# Minibinder mutations against a YlbF family regulator

The target is a YlbF family regulator from Oscillospiraceae.

Target sequence: MNNNDAIFEKARELGELIKASDVRQRSEEASKALLSDETAKGLIDSYNKLREDKMAEFTEKQPTQEEAQEVNNVLQAEFEKMAENDIIKEYLEAARSYEMVLGQMDSILKHFIVGEQENQCGEGGCATCGGCH

Starting binder sequence: SSARFLAMIMIFALEDYLEESREEGDEEQARDVEELIRLIERLKASGRASEAEKFQIRRQFRRVFGDEPADYDFFRFLLSALLR

The predicted pose of the binder on its target:
């Protein structure tokens, strides 16, 4: 097995670990729970309807900055209401946890692909040579 | 189109986030937000994204929102609708 084949074998193994992971299973179970719950589905449908109605107001012209901000405020307020539902809350939390694992994986790979140089409180940050803290 | 509208809404919100990052002096975050805006601007202009472009946008979103700010879930939900 040449070195490139070993890299691809490990990438496949990583993919299988992700597919079988607790965070992936949590996300899948949360999705199933959401699809099975009529109250949570109704809240999602109401949010989607509101979003569609707002989009319809701008079919012919782009919103101004003030109009876009107002749409975002209205959608965010409705989103926050639906996110108080326990089923939806778990769905969002599961998705966040999964994305966090993917982000940590991306950071690990970036570390080895781009290098380890992540210097930090150097001369710009702490400036301790001159008495920063 | 609905993709154009969602892209515009996201871009306006991201521009506020970019200004905040610059005011805080977070140059790396500002560059990451600028790149996300550029990717969404291309989607807005074309009206569609290939699967490769969707993957790129999702990865860039993850870079920008890795600290999971208070409005993370809202933006992720919007992004999902944009990239359907």
């Amino acid at each position: 097995m040449n070195n490139n084949d070993a890299i691809f074998e490990k990438a496949r193994e990583l993919g299988e670990l992700i597919k079988a992971s607790d965070v992936r299973q949590r996300s899948e179970e949360a999705s199933k729970a959401l699809l099975s719950d009529e109250t949570a589905k109704g809240l999602i449908d109401s949010y989607n309807k509101l979003r569609e109605d707002k989009m319809a107001e701008f079919t012919e012209k782009q919103p101004t900055q003030e109009e876009a901000q107002e749409v975002n405020n209205v959608l965010q307020a409705e989103f926050e209401k639906m996110a108080e539902n326990d089923i939806i809350k778990e769905y969002l939390e599961a998705a966040r946890s999964y994305e966090m694992v993917l982000g940590q994986m991306d950071s690990i790979l970036k570390h080895f692909i781009v290098g380890e140089q992540e210097n930090q409180c150097g001369e710009g940050g702490c400036a301790t040579c001159g008495g920063c803290h | 189109s609905s993709a154009r509208f969602l892209a515009m809404i996201m871009i306006f919100a991201l521009e506020d986030y970019l200004e905040e990052s610059r005011e805080e002096g977070d140059e790396e975050q500002a560059r990451d937000v600028e790149e996300l805006i550029r990717l969404i601007e291309r989607l807005k202009a074309s009206g569609r994204a290939s699967e490769a472009e969707k993957f790129q946008i999702r990865r860039q979103f993850r870079r920008v929102f890795g600290d999971e700010p208070a409005d993370y879930d809202f933006f992720r939900f919007l992004l999902s609708a944009l990239l359907r």

All structures and outcomes here are computed predictions, not measurements, and real binding may differ.

## Helices 1, 3 and 4 of the binder

The first variant carries L78->E in helix 4, where the leucine only grazes target Y47 and N72. It is predicted to perform worse than the running best, here the starting design. E78 hydrogen bonds to and packs against target Y47 and forms a salt bridge with target R51, but the binder adopts a different pose. The rearrangement may cost more than these contacts return.

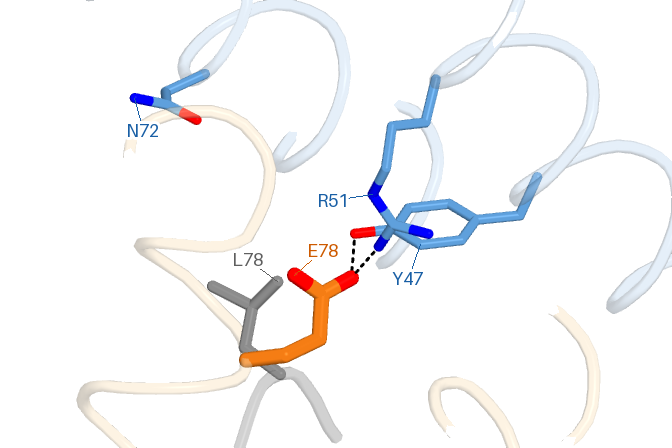
L78->E near target Y47, R51 and N72, with the old side chain in gray, the new one in orange and target residues in blue. These views use one predicted model apiece and draw its polar contacts as dashes; the text goes by what most predictions agree on, which may be fewer bonds.

A13->D/R62->H changes a helix 1 alanine that brushes target N72 and a helix 3 arginine that forms salt bridges with target E99 and D106 and lies against L102. With both in place, the modelled binding is far worse. D13 hydrogen bonds to target N72 and H62 rests on target G103. The pose shifts, and binder I9 and Y72 lose their packing with target A68 and R96, respectively. Either mutation could be responsible.

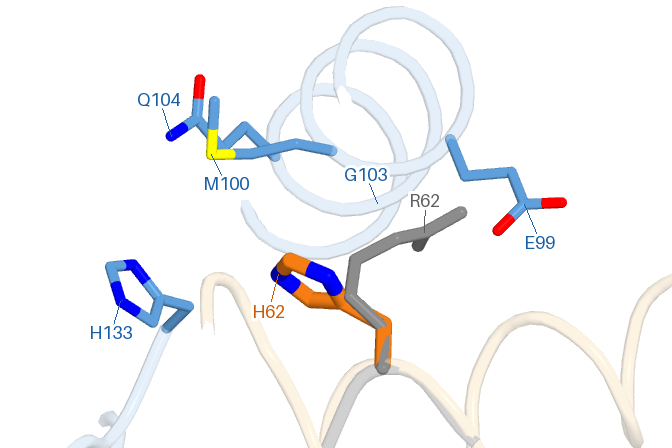
R62->H with target E99, M100 and G103, the old binder overlaid on the new pose.

S2->F enlarges a helix 1 residue that sits against target M55. The prediction flags this variant as probably looser than the running best. F2 reaches target R51 as well as M55, but elsewhere binder Y72 leaves target R96 and binder R76 approaches that like charge. These distant changes may outweigh the added packing.

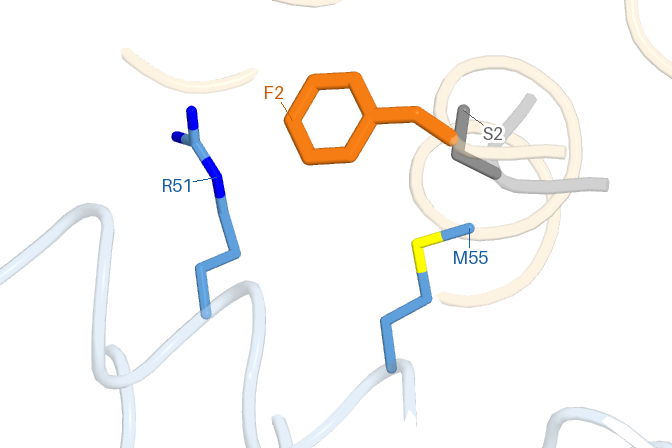
S2->F beside target R51 and M55.

F77->E replaces a helix 4 ring that packs against target Y47, F79 and M82. Checked in silico, it looks like a downgrade. E77 retains only the contact with target F79, and binder R62 loses its salt bridge to target E99. A carboxylate is probably a poor substitute for a ring in this largely nonpolar patch.

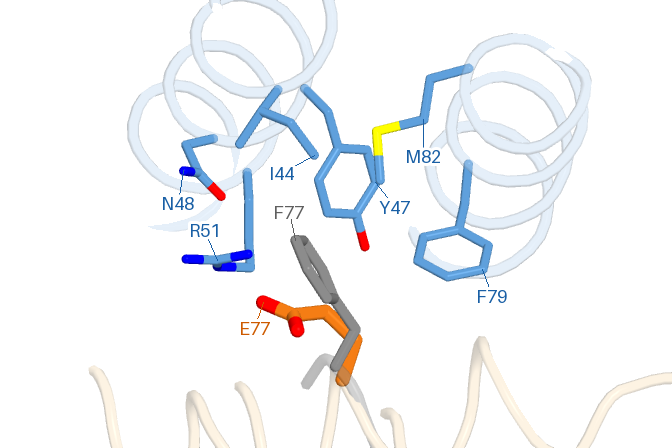
F77->E among target Y47, F79 and M82.

R62->T shortens the arginine that pairs with target E99 and D106 and touches L102. The computed call is no difference. T62 makes only glancing contact with target E99 and G103, which suggests that the arginine's salt bridges add little, and that their loss alone does not account for the A13->D/R62->H result.

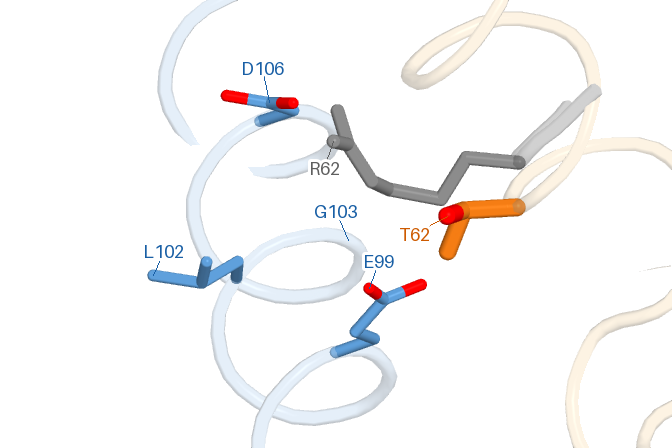
R62->T near target E99, L102, G103 and D106.

## Helix 4 at target F79 and helix 1 at target A68

D73->W/F74->Q alters neighbors in helix 4. D73 packs against target F79 and L92 and forms a salt bridge with R96, while F74 lies across target L75, Q76 and F79. This binder is expected to bind far less avidly than the running best. The model cannot place it with confidence, so no new contacts can be assigned. Losing a charge pair and a well-packed ring together is a plausible cause, though their shares are unknown.

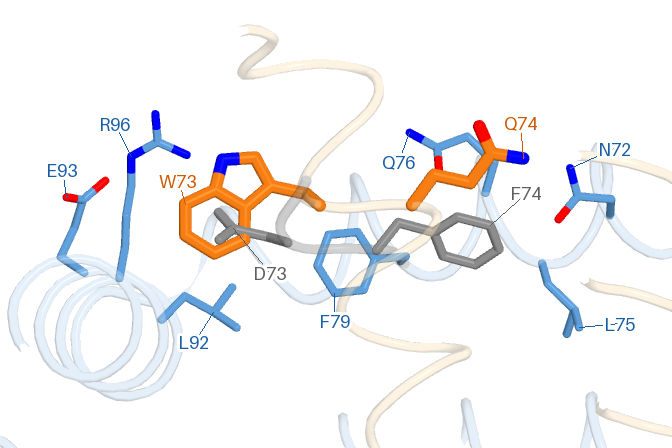
D73->W/F74->Q with target L75, Q76, F79, L92 and R96.

F12->Y/F74->Y adds a hydroxyl to each of two rings, one against target Q65 and A68 and the other against target L75, Q76 and F79. The variant is predicted to perform better and becomes the running best. Both tyrosines keep their packing, and Y74 adds a hydrogen bond to target N72. Gaining a polar anchor without giving up ring contact may explain the improvement, but this variant does not separate the two mutations.

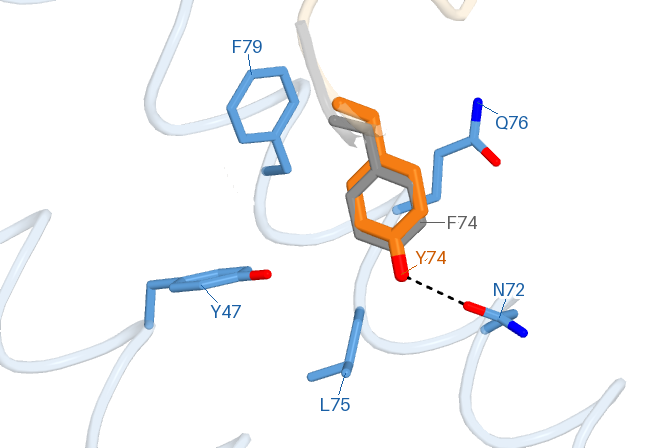
F74->Y with target N72, L75, Q76 and F79.

## The N-terminus and the contacts near target R96 and D106

S1->D/R59->P changes the binder's first residue, which skims target M55, and a helix 3 arginine that skims target D106. With these in place, predicted binding is about the same, and the running best stays. Neither new residue holds a steady target contact. Binder R62 trades target E99 for M100 and G103, and binder I9 exchanges its backbone hydrogen bond to target N72 for packing. Both mutated positions appear peripheral in this design.

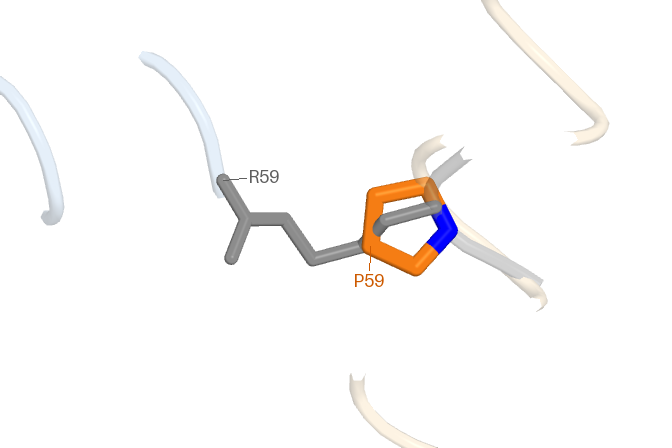
R59->P with the old binder overlaid on the new pose and no target residue near enough to draw.

R4->M/Y72->F combines a helix 1 position that has no steady target contact with a helix 4 tyrosine that packs against target R96. The model marks the pair as probably looser than the running best. Neither M4 nor F72 keeps a steady hold on the target, and binder R76 moves close to the like-charged target R96. The lost tyrosine contact is a plausible cause, although an effect of M4 cannot be excluded.

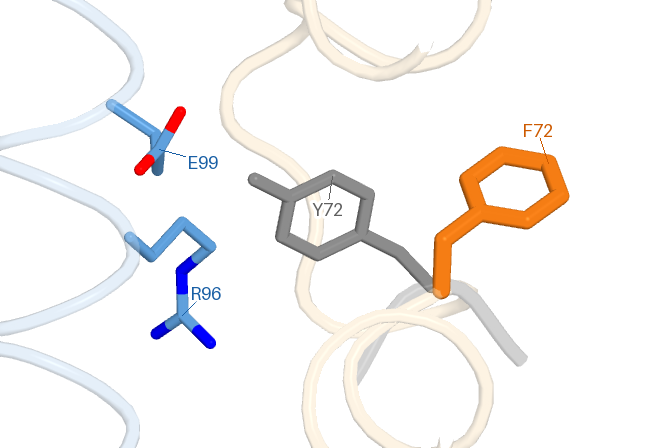
Y72->F near target R96 and E99.

## Side chains around target N72, R51 and P63

Y74->L replaces the tyrosine that hydrogen bonds to target N72 and covers L75, Q76 and F79. In silico, this looks like a step down. L74 keeps those packing partners but cannot make the hydrogen bond. Binder Y12 also loses target Q65, and binder E68 and Y72 lose target R96, although binder E28 gains a salt bridge to target K110. Nonpolar contact alone seems insufficient to match tyrosine here.

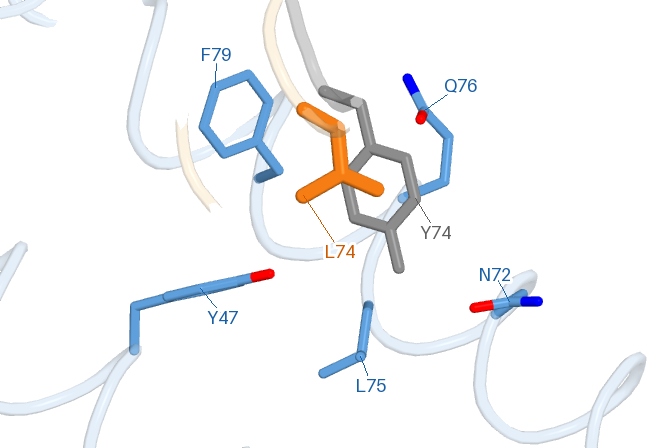
Y74->L with target N72, L75, Q76 and F79.

R62->K/A81->L changes the arginine engaged with target E99, L102 and D106 and a helix 4 alanine at the margin of target R51. The predicted call is worse. K62 only brushes target G103, and L81 only brushes target Y47 and R51. In helix 1, L6 loses target R51, M8 loses target Q62, and I9 loses its backbone hydrogen bond to target N72. Since threonine was tolerated at position 62, the bulkier L81 may be disturbing helix 1, but it is not tested alone.

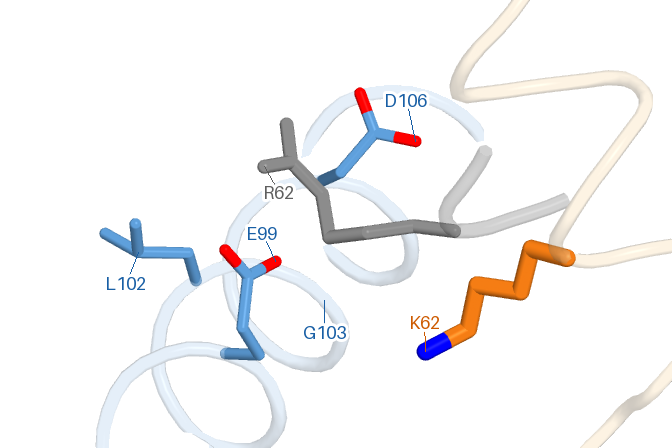
R62->K near target E99, L102, G103 and D106.

R4->H/M8->W alters two helix 1 residues, an arginine without steady target contact and a methionine lying on the target loop at Q62 and P63. This binder is expected to bind less avidly than the running best. H4 stays off the target, while W8 packs against target P63 and A68. Binder I9 loses both target A68 and its hydrogen bond to target N72, so the large indole may be displacing its neighbor.

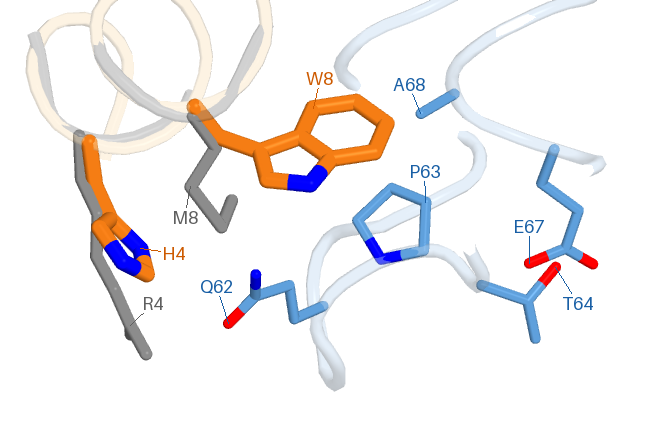
R4->H/M8->W with target Q62, P63 and A68.

L78->E is tried again, now alongside binder Y12 and Y74, where the leucine makes only slight contact with target N72. The variant is predicted to perform better and becomes the running best. E78 again hydrogen bonds to and packs against target Y47 and forms a salt bridge with target R51, this time without a change of pose. Binder D16 and Y72 gain hydrogen bonds to target Q65 and E99, respectively, while binder R62 loses its salt bridge to E99. The new tyrosines probably hold the binder in place so that the glutamate's contacts add to the existing interface.

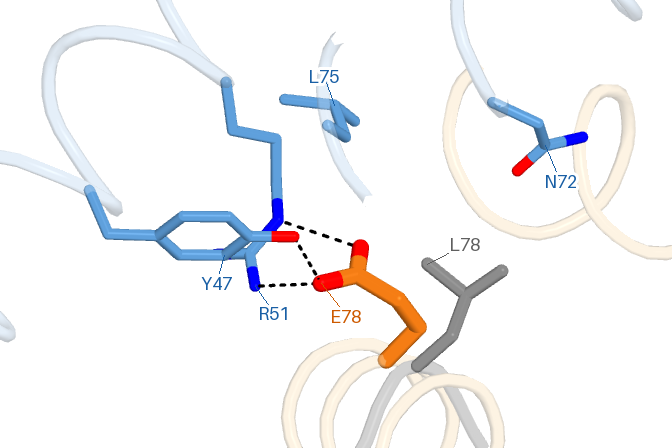
L78->E with target Y47, R51, N72 and L75.

## Helix 1 at target M55, helix 4 and the loop before it

S2->P/F5->L changes a serine against target M55 and a ring against target K54, M55 and F58. With both in place, the modelled binder plausibly binds about as well, and the running best stays. P2 has little contact with target M55, and L5 keeps M55 and F58 but not K54. Binder I9 picks up target M55, which may offset the smaller side chain at position 5.

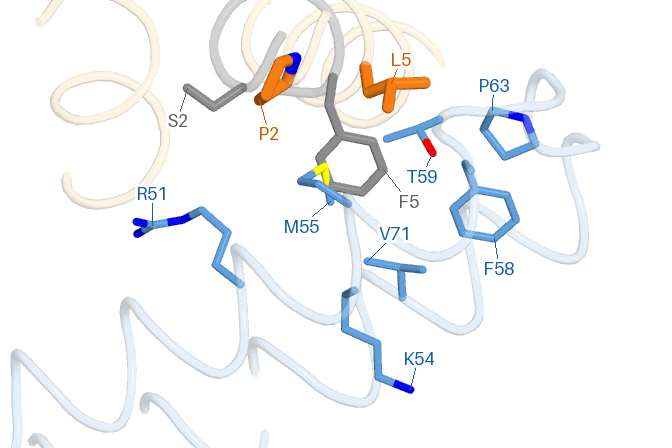
S2->P/F5->L near target K54, M55 and F58.

E68->D shortens a binder loop residue that has no steady target contact in the running best. The prediction flags it as probably far looser. The binder takes a different pose, in which D68 hydrogen bonds to target Q62. The contacts do not explain why so small a change has so large an effect.

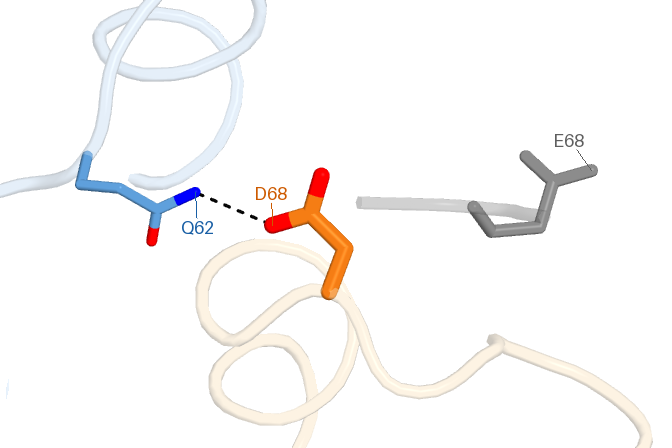
E68->D beside target Q62, the old binder overlaid on the new pose.

Y74->F removes the hydroxyl that bonds to target N72 from the ring that packs against target L75, Q76 and F79. Checked in silico, it looks like a large downgrade. The pose changes, and F74 now lies against target R51, M55, F58 and V71, with a backbone hydrogen bond to R51. This single mutation suggests that the hydroxyl helps fix the binder's orientation. It also echoes the first variant, where F74 and E78 together gave an altered pose.

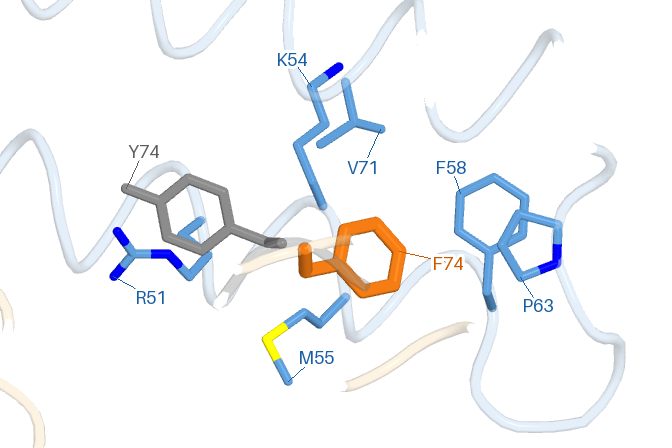
Y74->F with target R51, M55, F58 and V71, the old binder overlaid on the new pose.

A3->V/A70->K changes alanines in helices 1 and 4, neither in steady contact with the target. The computed call is no difference, and the running best stays. V3 remains off the target and K70 only grazes target E80, so both probably lie too far out to matter much.

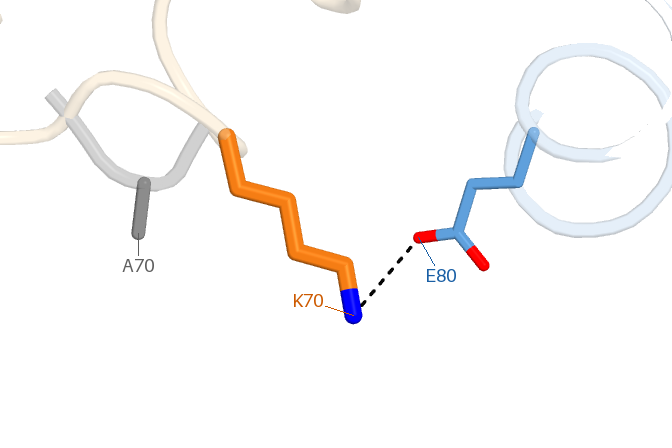
A70->K near target E80.

F5->L/I9->M changes the ring against target K54, M55 and F58 and an isoleucine that packs against target A68 and V71, with a backbone hydrogen bond to N72. This binder is expected to bind about as avidly as the running best, which is retained. L5 keeps target M55 and F58, while M9 keeps A68 and V71, adds M55 and lacks the hydrogen bond. This stretch appears to accept more than one arrangement of nonpolar side chains.

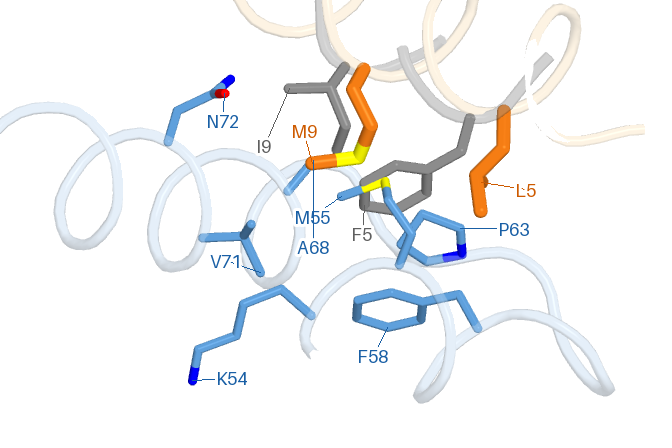
F5->L/I9->M with target M55, F58, A68, V71 and N72.

## What the target favors in a binder

The best design overall carries F12->Y/F74->Y/L78->E. It is predicted to bind far better than the starting design, with a confidently modelled interface.

Final binder sequence: SSARFLAMIMIYALEDYLEESREEGDEEQARDVEELIRLIERLKASGRASEAEKFQIRRQFRRVFGDEPADYDYFRFELSALLR

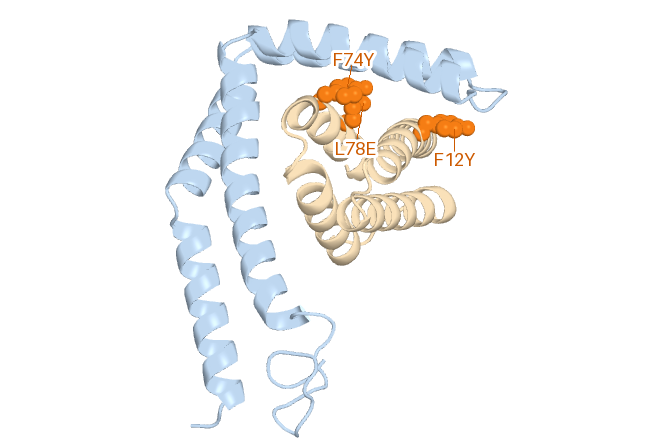
The whole final complex, with the target in pale blue, the binder in pale orange and the side chains that differ from the start as orange spheres.

The predictions favor a binder helix 4 that combines aromatic packing with well-placed polar groups. Position 74 does best as tyrosine, covering target L75, Q76 and F79 while hydrogen bonding to N72. Position 77 favors phenylalanine over glutamate against target I44, Y47, F79 and M82. Glutamate at position 78 suits target Y47 and R51, but helps only in the design that has Y74. Binder D73 and R76 complement the charges of target R96 and E99, and binder Y72 packs against both, although none of these three is tested alone.

On helix 1, the predictions favor nonpolar side chains at positions 5, 8 and 9, facing target M55, F58, P63, A68 and V71, with some latitude at 5 and 9. Binder Y12 packs against target Q65 and A68 and, in the final model, hydrogen bonds to the backbone of P63, though its separate contribution is unknown. Binder positions 1, 3, 59 and 70 tolerate the changes tried, and position 62 accepts threonine despite losing its salt bridges.

The predictions argue against removing the Y74 hydroxyl, placing a carboxylate at position 77, shortening E68 or putting phenylalanine at position 2. Added bulk at positions 8 and 81 is also suspect, though tested only in pairs. Throughout, the model tends to reward new contacts only when the pose and the surrounding contacts largely survive.